Designing a minibinder against CcmA

A tyrosine sits midway along a β-strand of CcmA, a bacterial protein involved in cell shape. That strand and the stretch just before it form the site for a 63-residue minibinder. Every structure and binding outcome described here is a computational prediction, not a measurement.

Target sequence: MGKDDFNAFLGKGTHYEGKLVFQGTVRLDGSFNGEIDSQGTLVVGQDAEVKGNISVEQLMVSGKIEGEVKVANRAVFYKGAQFLGNLETSVLVVEEGAKIHGQVSMKTGGKIESPETM

Starting binder: NFVEIDLRVRIGDARFLMEIRASGDRLASRGEQLNDVDDPEARRRFLAIYEENKARALRAARQ

The binder's first strand pairs with the target's, forming backbone hydrogen bonds from its even-numbered residues to target Gln23, Val21, Lys19, Glu17 and His15. Between them, binder Ile5, Leu7, Val9 and Ile11 pack against target side chains, with Val9 on the tyrosine, Tyr16. The binder's helix lies along target Lys3 to Thr14. Each design mutates the running best, initially the starting binder, and is compared with it.

Design 1. Val3→Ile + Leu7→Ala + Ala57→Lys is predicted to bind worse, and no reliable pose emerges. Binder Val3 and Ala57 only graze the target, whereas Leu7 nestles among target Leu10, Tyr16, Gly18, Leu20 and Phe32. Alanine would leave this hydrophobic pocket underfilled, a likely cause, though the mutations are not separated.

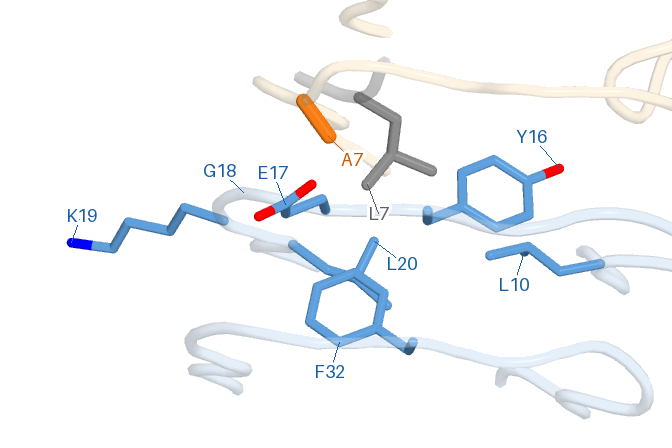
Leu7→Ala amid target Leu10, Tyr16, Leu20 and Phe32, with the old side chain gray, the new one orange and target residues blue. Each close-up shows one of several predicted models, with close polar atoms joined by dashes; some don't hold up in repeat predictions, and the text doesn't count them.

Design 2. With Arg56→Thr + Ala57→Ser, computed binding goes down and the pose becomes uncertain. From the binder's helix, Arg56 hydrogen-bonds to the backbone of target Lys3 and Phe6 and packs against Lys3, Ala8 and Phe9. Threonine is probably too short to do the same.

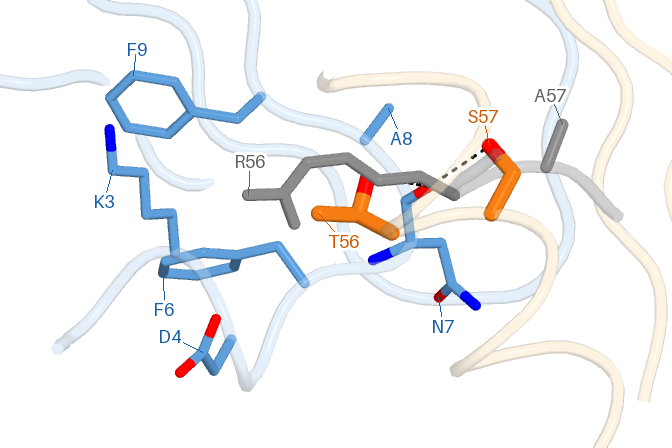
Arg56→Thr + Ala57→Ser beside target Lys3, Phe6, Ala8 and Phe9.

Design 3. Glu4→Ala + Arg10→Lys + Arg45→Met is expected to hurt, leaving no trustworthy pose. Binder Glu4 and Arg10 lean on target Val21 and His15, while Arg45, in the helix, hydrogen-bonds to target Thr14 and the Gly13 backbone. Methionine cannot donate those bonds, and alanine offers less packing, so either could matter.

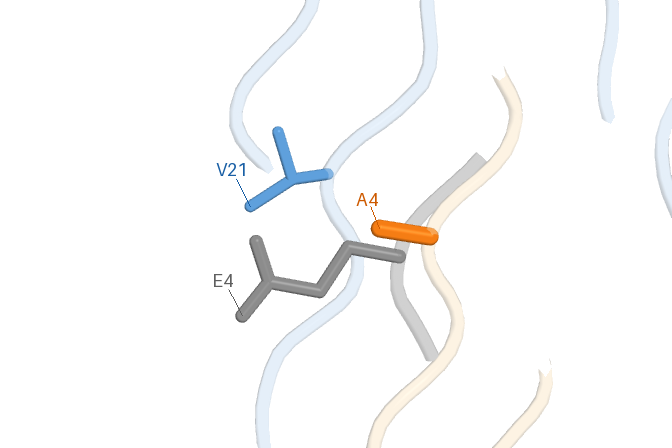
Glu4→Ala next to target Val21.

Design 4. Leu7→His + Arg8→Ile is predicted to destabilize the complex, and the binder has no dependable placement. Histidine would bring a polar ring into the pocket around target Leu10 and Phe32. Binder Arg8 holds target Glu17 through the backbone, which isoleucine could also do, although any charge attraction would vanish.

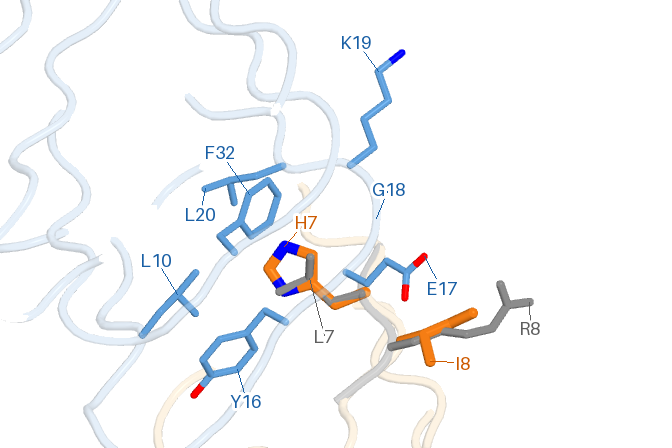
Leu7→His + Arg8→Ile near target Leu10, Tyr16, Glu17 and Phe32.

Design 5. Ala22→Phe sends computed binding up sharply and becomes the running best. Neither residue at this position, on the binder's second strand, keeps steady contact with the target. Elsewhere, binder Asn1, Val3 and Leu7 gain packing on target Gln23, Phe22 and Lys19, while Glu4 loses packing on Val21 and Leu7 on Leu20. The ring may firm up the binder's own fold, but the contacts leave the gain unexplained.

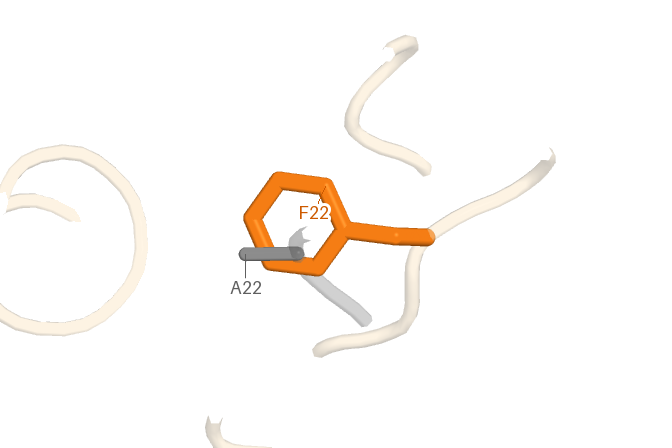
Ala22→Phe, with no target residue close enough to be drawn.

Design 6. Phe2→Leu + Ile5→Leu is predicted to bind much worse, without a credible pose. Binder Phe2, just before the first strand, covers target Val21, Phe22 and Gln23, and Ile5 rests on target Leu20. Both replacements remain hydrophobic, so shape or size is the likelier problem.

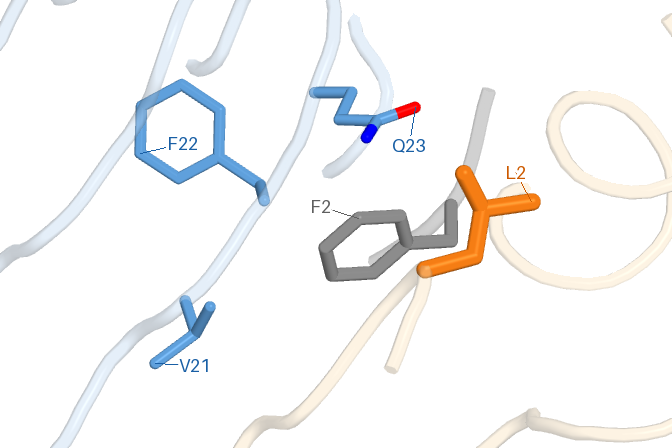
Phe2→Leu beside target Val21, Phe22 and Gln23.

Design 7. Phe2→Leu alone is expected to hurt badly, and the pose is again unresolved. This mutation could therefore account for the previous result by itself. The broad, flat ring probably covers target Val21 to Gln23 in a way leucine cannot.

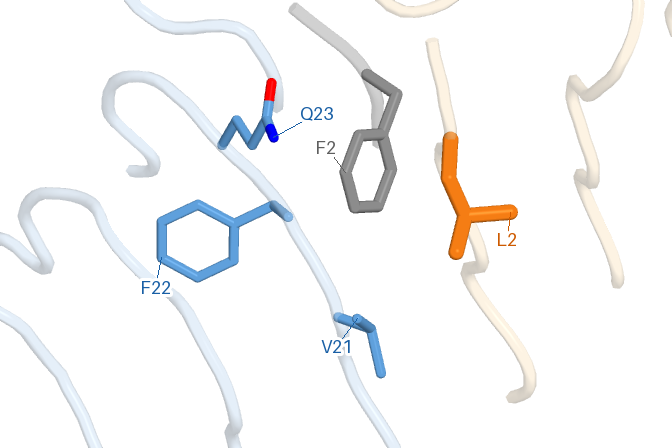
Phe2→Leu laid onto the earlier design's pose, by target Val21, Phe22 and Gln23.

Design 8. For Phe2→Leu + Glu4→Arg, computed binding goes down, though a pose is retained. Binder Leu2 keeps only the packing on target Val21, losing Phe22 and Gln23, including the backbone bond. Arg4 stays paired with Val21 but comes near the like-charged target Lys19. Even so, the drop is smaller than with Leu2 alone, suggesting that Arg4 partly compensates.

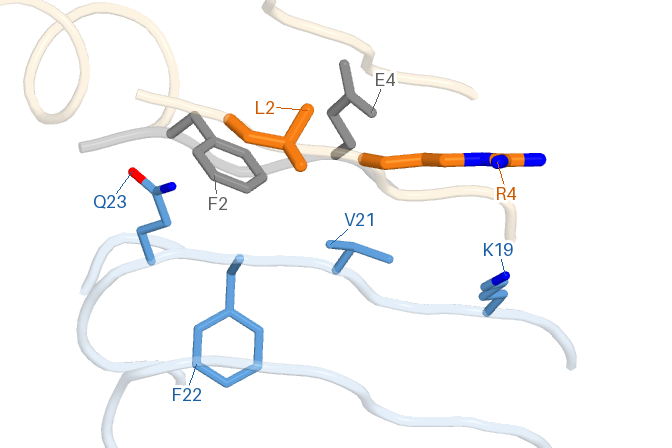
Phe2→Leu + Glu4→Arg alongside target Lys19, Val21, Phe22 and Gln23.

Design 9. Asp6→Asn is predicted to destabilize the complex. The backbone bond to target Lys19 survives, but binder Asn1 and Val3 lose their packing on the target. Asparagine is similar in size and uncharged, so a lost attraction to the lysine is a plausible reason.

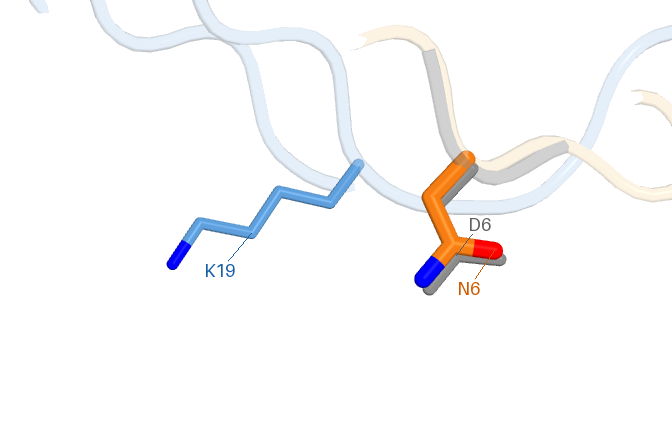
Asp6→Asn opposite target Lys19.

Design 10. Glu4→Arg + Val9→Pro is predicted to bind better and is carried forward. Binder Arg4 keeps the backbone bond to target Val21, and Pro9 packs on target Tyr16 as valine did. Proline has no backbone NH, but the pairing uses its neighbors, and its ring may stiffen the strand. No contact is gained and some lapse, including binder Arg45's bond to target Gly13, so neither the cause nor the responsible mutation is clear.

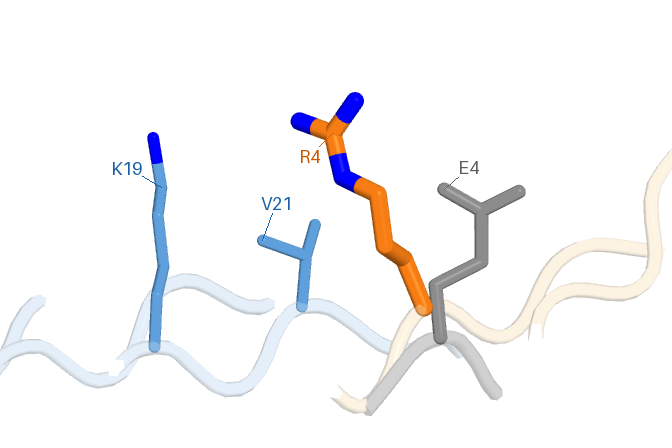
Glu4→Arg near target Lys19 and Val21.

Design 11. Asn1→Trp + Arg59→Val drives computed binding far down. Where asparagine only brushed target Gln23, tryptophan packs on target Asn7, Gln23 and Gly24 and hydrogen-bonds to Gln23. Meanwhile Val59, near the helix's end, loses the salt bridge that arginine makes with target Asp5 in the running best, and the pose shifts. The added contacts may come at the expense of overall fit.

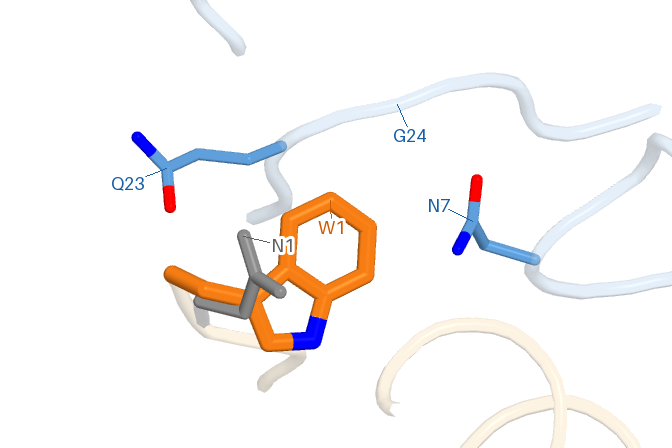
Asn1→Trp with target Asn7, Gln23 and Gly24.

Design 12. Arg4→Glu + Arg56→Lys + Ala60→Leu is expected to hurt greatly. Binder Glu4 still pairs with target Val21, and Leu60 still touches target Asn7. Lys56 stays on target Asn7 and Ala8 but loses the Phe6 backbone bond and Phe9 packing. Positive charge may not replace arginine's flat, hydrogen-bonding tip, although the reversal at position 4 could also contribute.

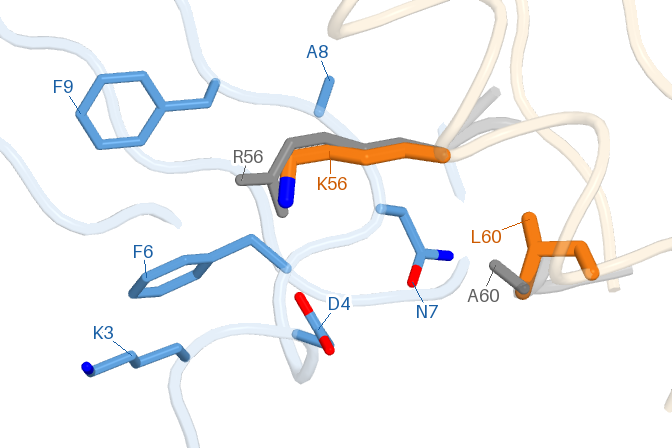
Arg56→Lys + Ala60→Leu near target Phe6, Asn7, Ala8 and Phe9.

Design 13. Phe2→Tyr + Leu7→Met + Arg56→Val is predicted to destabilize the complex severely, with no settled pose. The mutations add a hydroxyl near target Gln23, put a more flexible chain in the Leu10 and Phe32 pocket, and remove the long reach to target Phe6. Any of these could be responsible.

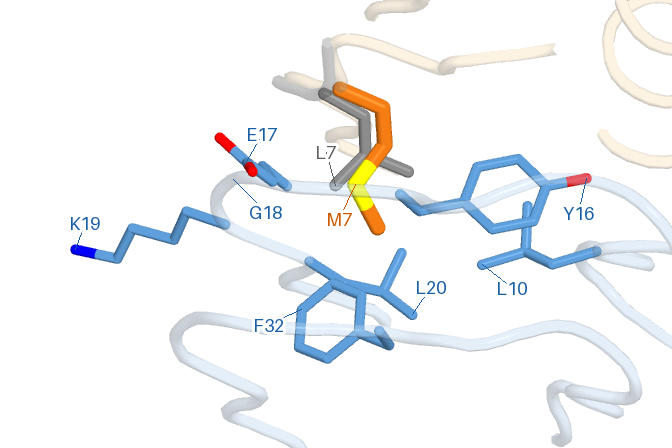
Leu7→Met among target Leu10, Tyr16, Leu20 and Phe32.

Design 14. Ile5→Leu leaves computed binding about the same and is not kept. Leucine stays on target Leu20 and also reaches Ala8. Binder Leu7 picks up target Leu20 but leaves Tyr16, Lys19 and Phe32, so the packing seems redistributed rather than improved.

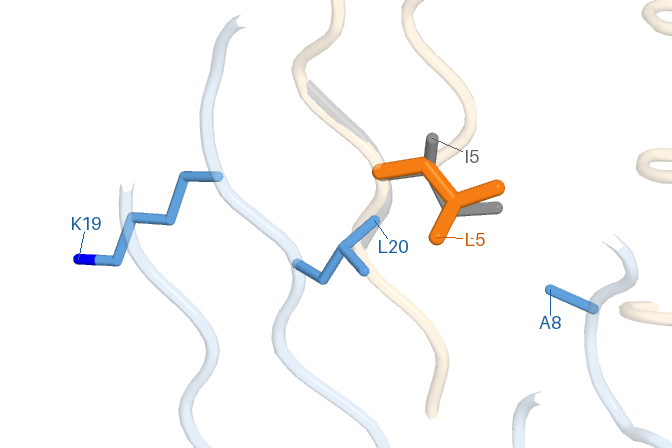
Ile5→Leu by target Ala8, Lys19 and Leu20.

Design 15. Asp6→Gln + Arg8→His + Arg10→His is predicted to bind far worse, and no convincing pose is found. These binder positions pair with target Lys19, Glu17 and His15. The new residues could make the same backbone bonds, so losing the complementary charges opposite Lys19 and Glu17 is a reasonable suspect.

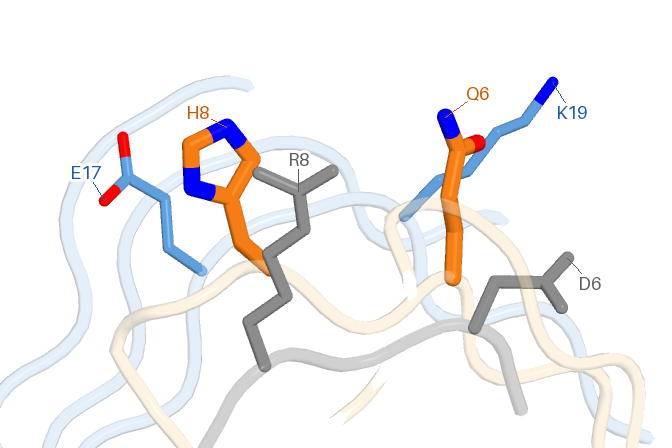
Asp6→Gln + Arg8→His across from target Lys19 and Glu17.

Design 16. With Asn1→Gly + Arg8→Ala + Ala60→Glu, computed binding goes down steeply and the pose is undetermined. Alanine removes the positive charge opposite target Glu17, glutamate puts a charge where binder Ala60 packs on target Asn7, and glycine may loosen the N-terminus. Their effects cannot be told apart.

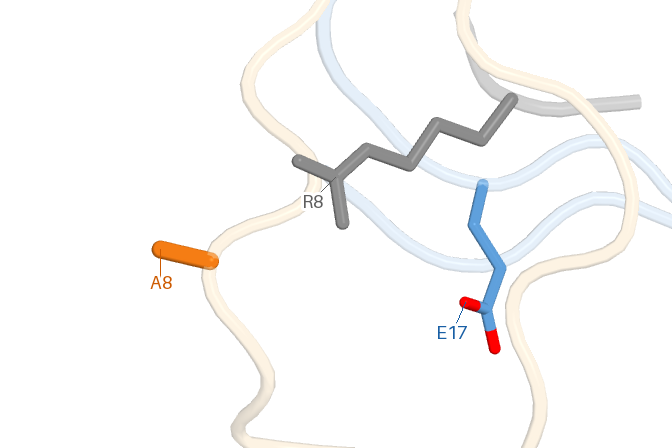
Arg8→Ala laid onto the earlier design's pose, facing target Glu17.

Design 17. Arg59→Lys is expected to make little difference, so the running best stands. The salt bridge to target Asp5 gives way to a glancing contact with Asp4, while binder Asn1 gains a hydrogen bond to target Gln23 and Leu7 regains Leu20. That bridge appears dispensable, at least while the positive charge remains.

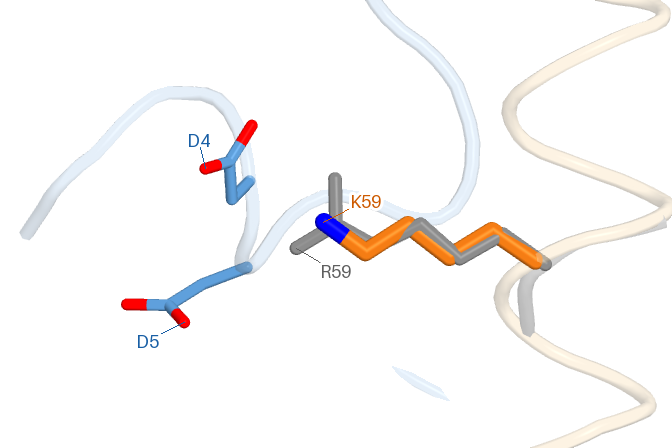
Arg59→Lys near target Asp4 and Asp5.

Design 18. Ile5→Leu + Arg10→Lys + Ala28→Val is predicted to stabilize the complex and becomes the running best. Binder Leu5 stays on target Leu20, and Lys10 keeps the backbone bond to target His15 without packing on it. Val28, on the third strand, has no steady target contact, though valine generally suits strands. Ile5→Leu alone was neutral, hinting that the other mutations matter, but the contacts do not show how.

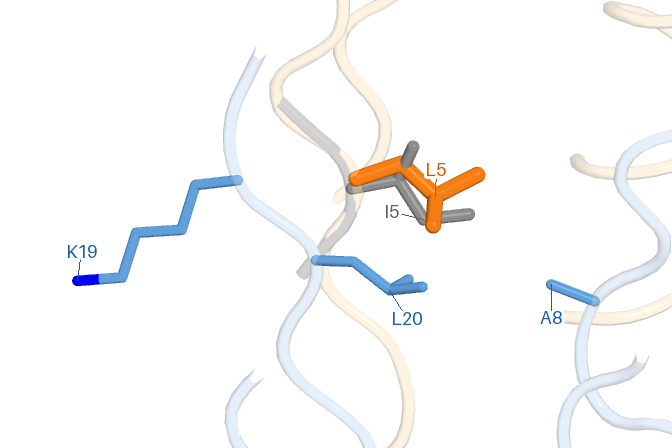
Ile5→Leu close to target Ala8, Lys19 and Leu20.

Design 18 is the best overall, with a confidently modelled interface and much better predicted binding than the start. It carries Glu4→Arg + Ile5→Leu + Val9→Pro + Arg10→Lys + Ala22→Phe + Ala28→Val.

Final binder: NFVRLDLRPKIGDARFLMEIRFSGDRLVSRGEQLNDVDDPEARRRFLAIYEENKARALRAARQ

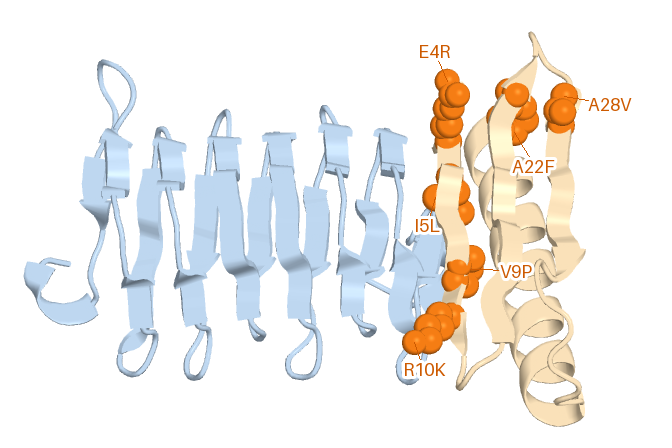
The final complex, with the target pale blue, the binder pale orange and side chains that differ from the start as orange spheres.

The predictions favor a binder strand paired along target His15 to Gln23, with phenylalanine at binder position 2 and hydrophobic residues facing the target's nonpolar side chains. These are leucine or isoleucine at 5 against Leu20, leucine at 7 against Leu10 and Phe32, proline or valine at 9 against Tyr16, and isoleucine at 11 against Thr14. They also favor Asp6 opposite target Lys19 and, less certainly, Arg8 opposite Glu17.

On the binder's helix, the favored design keeps Arg45, Asn53 and Arg56 to hydrogen-bond with the target's backbone. Away from the interface, binder Phe22 gives the largest predicted gain.

The clearest things to avoid are leucine at binder position 2 and neutralizing Asp6. Every replacement of Leu7, Arg8 or Arg56 also accompanies worse predicted binding, although none is tested alone.